# Nanobody substitutions against a Pseudomonas antitoxin

Target, a Pseudomonas antitoxin or one domain of it: MNSPLFSSVVAYAQQCERQLAEILHLRPNLDRKQVSAWVDEQSHARADSDPLQLLRLINAKVRSGKRLPWE

Starting nanobody, numbered sequentially like the target: QVQLQESGGGLVQPGGSLRLSCAASGLTSGFYLMSWYRQAPGKERELVATTLNFGSYPQYADSVKGRFTISRDNAKNTVSLQMNSLKPEDTAVYYCNLAEISPDDYPQYWGQGTQVTVSS

The predicted pose of the binder on its target:
Amino acid sequence: MNSPLFSSVVAYAQQCERQLAEILHLRPNLDRKQVSAWVDEQSHARADSDPLQLLRLINAKVRSGKRLPWE
Amino acid sequence: QVQLQESGGGLVQPGGSLRLSCAASGLTSGFYLMSWYRQAPGKERELVATTLNFGSYPQYADSVKGRFTISRDNAKNTVSLQMNSLKPEDTAVYYCNLAEISPDDYPQYWGQGTQVTVSS
Repeated sequence: MNSPLFSSVVAYAQQCERQLAEILHLRPNLDRKQVSAWVDEQSHARADSDPLQLLRLINAKVRSGKRLPWE
Repeated sequence: QVQLQESGGGLVQPGGSLRLSCAASGLTSGFYLMSWYRQAPGKERELVATTLNFGSYPQYADSVKGRFTISRDNAKNTVSLQMNSLKPEDTAVYYCNLAEISPDDYPQYWGQGTQVTVSS
């Protein structure tokens, strides 16, 4: 039996995975670890940073052909 | 094969602190949740704290908010649980858990557990 908390965090994490999978599909030369590390740095640098929204930002930049923040 | 090993359990007086650690091996390159669960005698296993292997998204059970802090060290593939202001009701076997995240499934792996006893 899964708690409501666990279920909600799994759903959140699955959304993150879908974002990253799309990012890597659209830019297959990107390193998964580089994207994850950038999200990690932003999340610790800004207490209100939301990992899912950071991944959505990267996805938007990839879809529009813009430079990524670490480029 | 994912393997998890907990450490840091022990006996502590009420109001004391302990820090649990979980060492992980066999990890994938994907996203996963690392969690602490606990099970007291005669009770169901319950989620205590959980976090992702990236960013900052710690989540806690209401019963431990403000007292427990989950943290991770990706370089050492460890997750830790800092437990402060411990109470007798925190007495339990604490288990590390890892859930591998995919769009449709989240296969889970468990450690062997470490005993935490809060008693005078």

All structures and binding outcomes here come from calculation, and none has been measured.

## The three binding loops

What does F54L/P103V, in CDR2 and CDR3, do to the starting nanobody?

Prediction: The variant is expected to be a stronger binder and becomes the running best. Binder L54 keeps phenylalanine's contacts with target V39, P51 and L55 and adds C16 and S36. Where proline only grazed target R18, V103 packs against it and forms a backbone hydrogen bond. Either substitution could account for the gain.

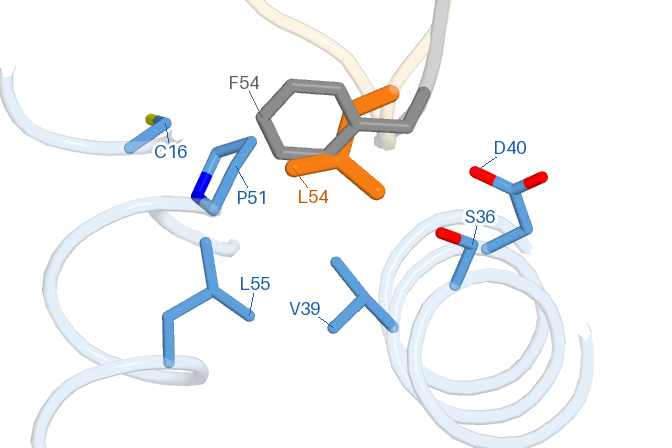
F54L near target C16, S36, V39, P51 and L55, with the old side chain gray, the new one orange and target residues blue. Throughout, dashed lines are the polar contacts of just the one model drawn; the discussion ignores those that don't recur across predictions.

How does S29D/D105S, in CDR1 and CDR3, compare?

Prediction: It is predicted to bind about as well, so the running best stays. Binder D29 engages target R32 and K33 more than serine did, but nearby target D31 shares its charge, which may cancel any benefit. Binder position 105 hardly touches target Q14 either way.

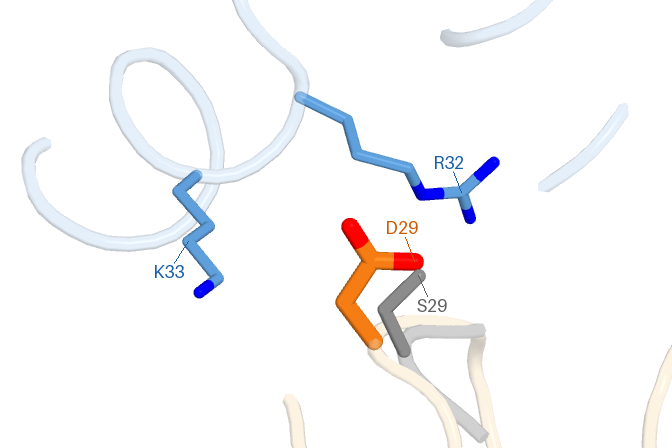
S29D beside target R32 and K33.

## CDR2 and its neighbors

What follows from L52S/Y57W, both in CDR2?

Prediction: The calculation strongly disfavors it. Binder S52 gives up leucine's packing on target Y12, while W57 keeps Y12 and adds V9 and P51. Binder L54, however, loses target P51 and L55, suggesting that the larger ring competes for space.

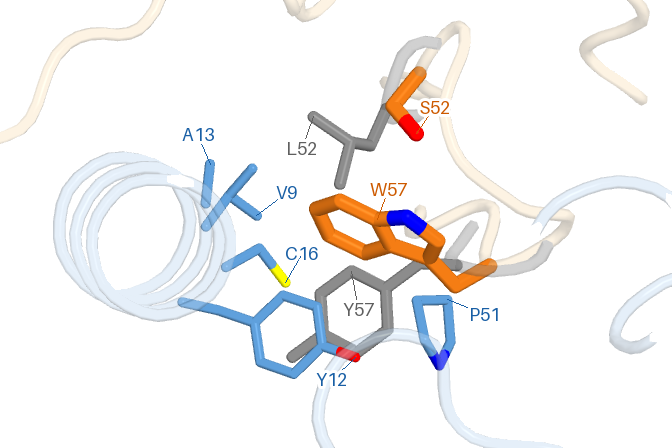
L52S/Y57W with target V9, Y12, A13, C16 and P51.

And L54Y/Y57H, in the same loop?

Prediction: This variant is expected to be a much weaker binder. Binder H57 still packs on target Y12, but Y54 trades target C16, P51 and L55 for D40. The largely nonpolar patch may suit leucine better than a hydroxyl-bearing ring, though H57 could also contribute.

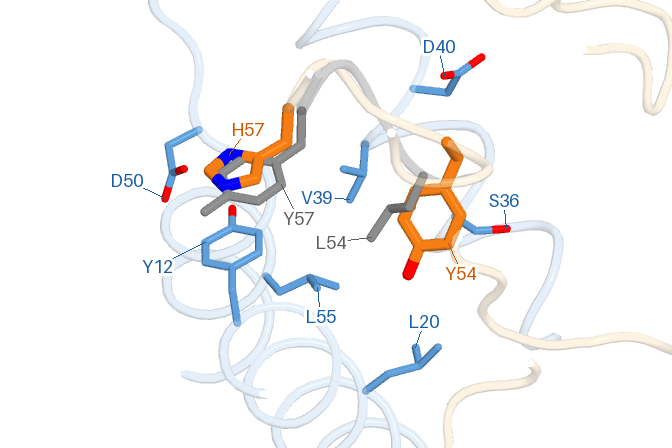
L54Y/Y57H near target Y12, S36, V39, D40 and L55.

How does L33F/G55N, spanning CDR1 and CDR2, fare?

Prediction: It underperforms badly in silico. Binder F33 meets the same target V9, V10 and A13 as leucine. Binder N55 keeps glycine's backbone hydrogen bond to target D40 and adds bonds to S43 and H44, but binder L54 loses target S36 and L55. The new polar contacts may come at the expense of packing.

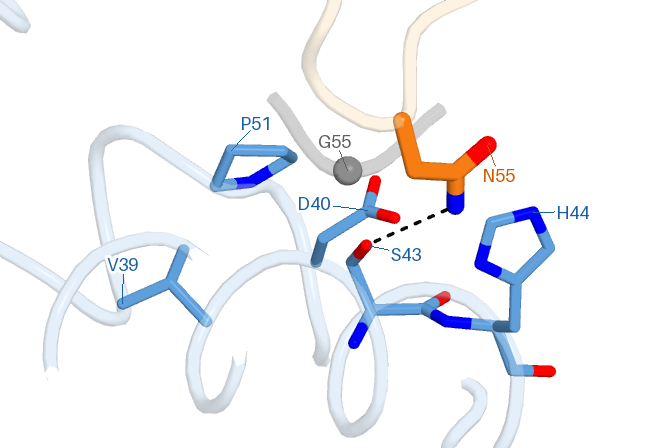
G55N beside target D40, S43 and H44.

What if G55N is paired with D104T in CDR3?

Prediction: The pair is predicted to bind worse than the running best. Here binder N55 lacks the bond to target D40, and binder L33 loses target V10 and A13. Position 104 of the binder only brushes target Q14 before and after, making asparagine the likelier cause.

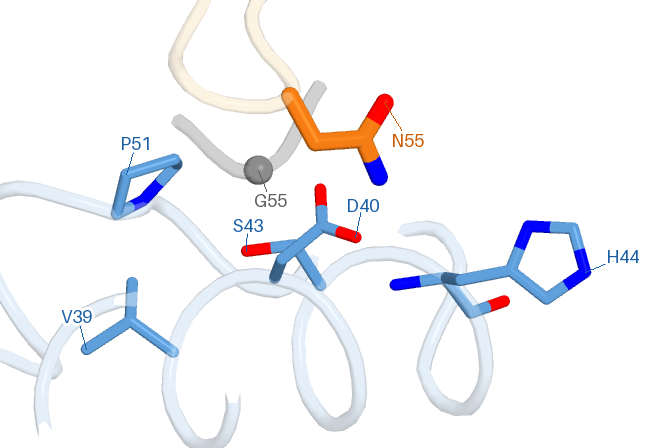
G55N with target V39, D40, S43, H44 and P51.

What about L54V/G55F, at adjacent CDR2 positions?

Prediction: This variant is disfavored by the calculation. The shorter binder V54 retains only target S36, while F55 takes over the patch formed by target C16, V39, P51 and L55. The backbone bond to target D40 disappears, so covering the patch from the next position seems an imperfect replacement.

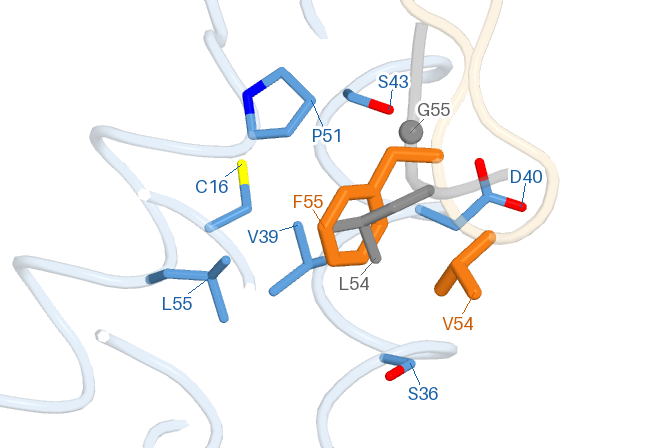
L54V/G55F near target C16, S36, V39, D40, P51 and L55.

## CDR1, CDR3 and the central contacts

What is the effect of G30Y/S102Y, in CDR1 and CDR3?

Prediction: A weaker binder is expected. Binder Y30, like glycine, scarcely reaches target R32, and Y102 keeps serine's backbone bond to target Q14. The rings add little, while binder L54 loses target C16 and L55, and V103 shifts its backbone bond from target R18 to Q14.

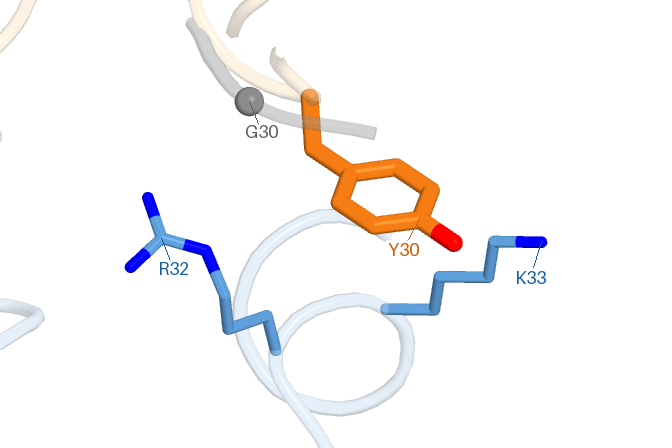
G30Y beside target R32 and K33.

How does T50Q/I101R, in CDR2 and CDR3, perform?

Prediction: It is predicted to bind far worse. Binder T50 packed on target V9, and I101 on target A13 and Q14. Longer, polar side chains may fit poorly against this helix, but the variant has no reliable modelled pose from which to read new contacts.

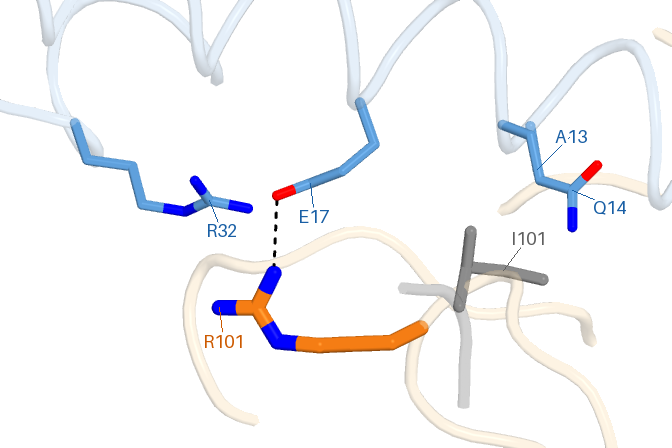
I101R with target A13, Q14, E17 and R32.

What if G30Y comes with Q108F in CDR3?

Prediction: The calculation disfavors this pair heavily. Binder Y30 now packs on target R32, and F108 contacts target F6 as glutamine did. Binder L33 loses target A13 and T50 loses target V9, but other contacts form, and the size of the drop is unexplained.

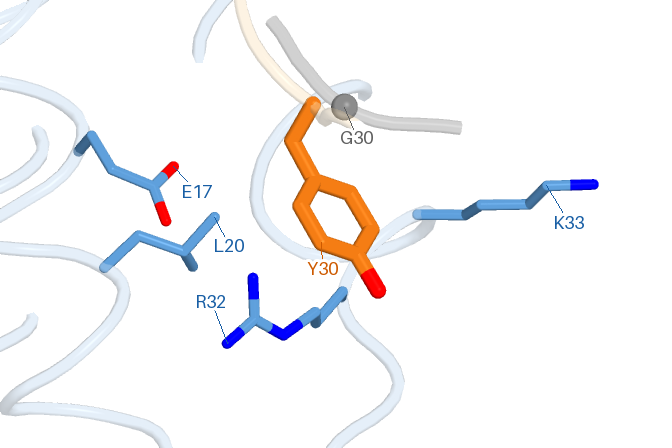
G30Y near target E17, L20, R32 and K33.

Where does S29D/L52Q, in CDR1 and CDR2, stand?

Prediction: It performs about equally in silico, leaving the running best in place. Binder D29 forms a salt bridge with target K33, while Q52 has only glancing contact with target Y12, where leucine packed. These effects may offset each other, or both may be small.

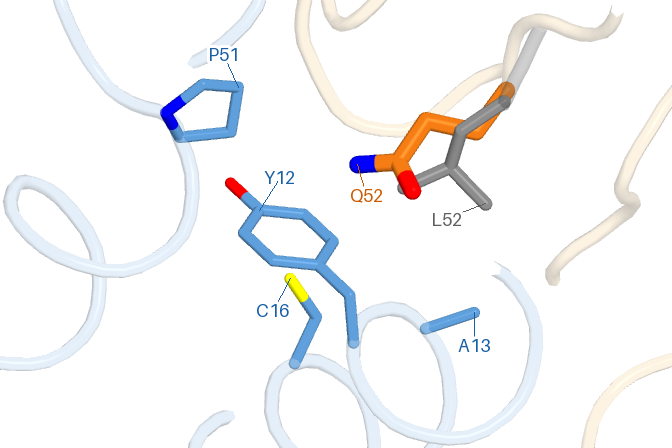
L52Q with target Y12, A13, C16 and P51.

What happens with S29A/G55S, in the same two loops?

Prediction: The variant is predicted to bind worse. Binder position 29 stays marginal to target R32. Binder S55 loses the backbone bond to target D40, and L54 loses target C16 and L55, pointing to a disturbed CDR2 as the probable cause.

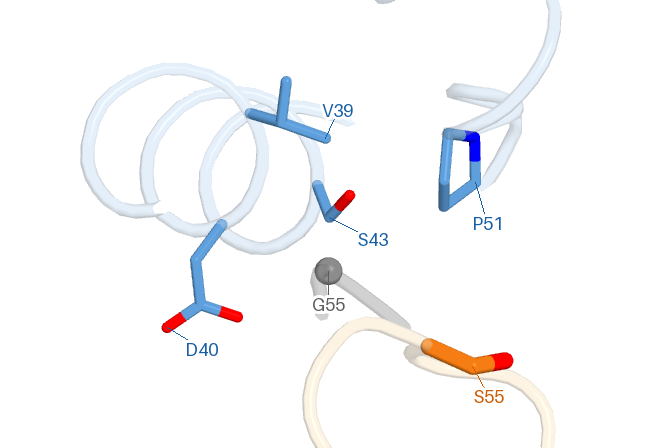
G55S near target V39, D40, S43 and P51.

How does F31L/D105S, in CDR1 and CDR3, compare?

Prediction: It outperforms the running best in silico and replaces it. Binder L31 keeps target C16 and E17 but gives up L20, and S105 remains peripheral to target Q14. Binder L54 also loses target C16, and V103 its bond to target R18, so contacts do not explain the gain. D105S brought no evident benefit alongside S29D, which hints at F31L without isolating it.

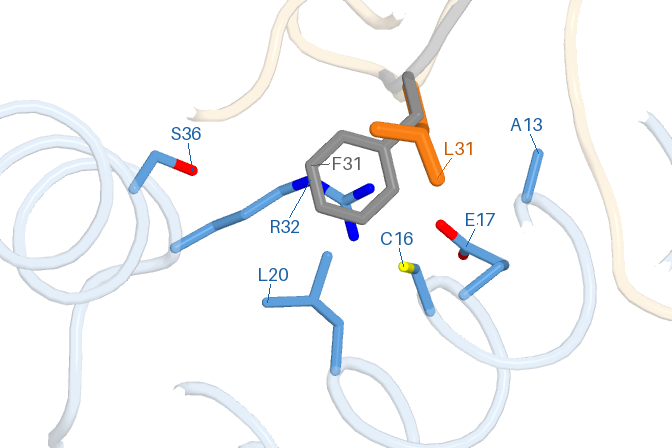
F31L near target A13, C16, E17 and L20.

## CDR2 beside target D40

Against this running best, what does G55N/D104Q do?

Prediction: It is expected to be a weaker binder. Binder N55 keeps the bond to target D40 and packs on S43 and H44, while Q104 remains barely involved. Binder S56 loses its backbone bond to target S43, and L54 loses target L55, so asparagine may again unsettle its neighbors.

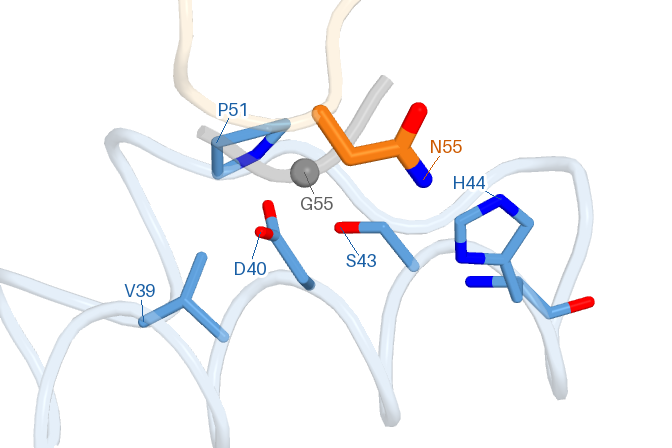
G55N alongside target D40, S43 and H44.

What about G55A/S56G, which moves the glycine one place along?

Prediction: The calculation disfavors the move. Binder A55 keeps the bond to target D40 and adds packing on V39 and P51. Yet binder G56 lacks serine's backbone bond to target S43, and L54 loses target L55. These losses may outweigh the methyl group's contribution.

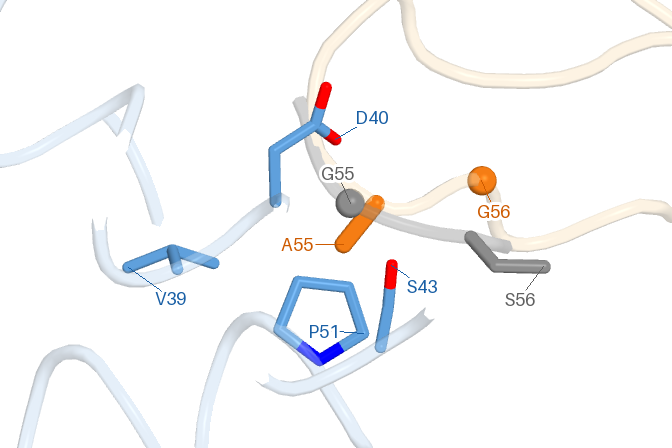
G55A/S56G with target V39, D40, S43 and P51.

How does G30A/G55V, in CDR1 and CDR2, fare?

Prediction: Binding is predicted to be about the same, and the running best stands. Binder A30 stays marginal to target R32. Binder V55 packs on target V39 and P51, while S56 takes over the backbone bond to target D40. This compensation may be why glycine can be replaced here.

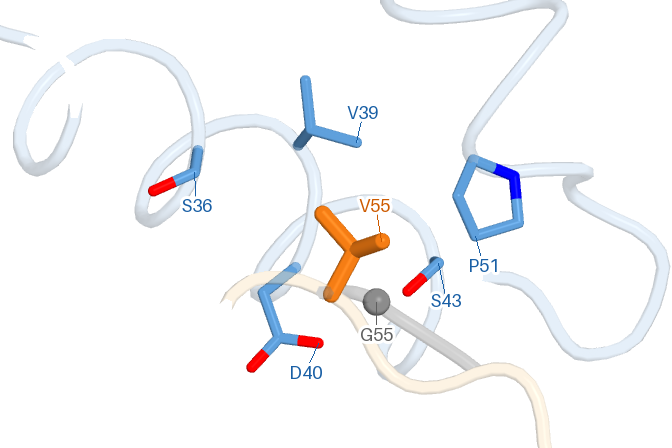
G55V near target S36, V39, D40, S43 and P51.

## What the target asks of a binder

The overall best carries F31L/F54L/P103V/D105S, has a confidently modelled interface and is predicted to bind far better than the start.

Final sequence: QVQLQESGGGLVQPGGSLRLSCAASGLTSGLYLMSWYRQAPGKERELVATTLNLGSYPQYADSVKGRFTISRDNAKNTVSLQMNSLKPEDTAVYYCNLAEISVDSYPQYWGQGTQVTVSS

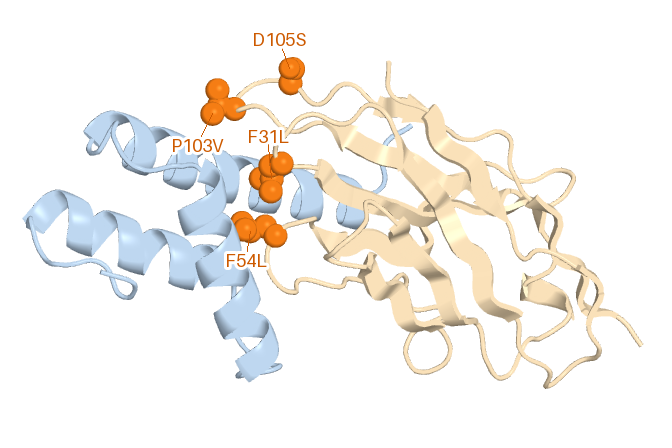
The final complex, with the target pale blue, the binder pale orange and side chains that differ from the start as orange spheres.

The predictions favor mostly nonpolar packing along the target helix running from L5 to R18. Binder L47, Y106 and Q108 cover target F6; L33, T50 and Q59 meet V9; and L52 and Y57 meet Y12. Farther along, binder I101 packs on target A13 and Q14, L31 on C16 and E17, and V103 on R18.

At binder position 54, the calculation favors leucine against target S36, V39 and L55. Every variant in which this position loses target L55 is disfavored. Polar anchors persist from the start: binder R72 forms a salt bridge with target D40, and G55 and S102 make backbone bonds to target D40 and Q14. Glycine is the safest choice at binder position 55, with valine tolerated in one pairing.

The predictions argue against asparagine at binder position 55, tyrosine at 30, and long polar side chains at 50 and 101 together. Aspartate at 29 brings no evident gain. Because all substitutions came in pairs, these preferences remain inferences.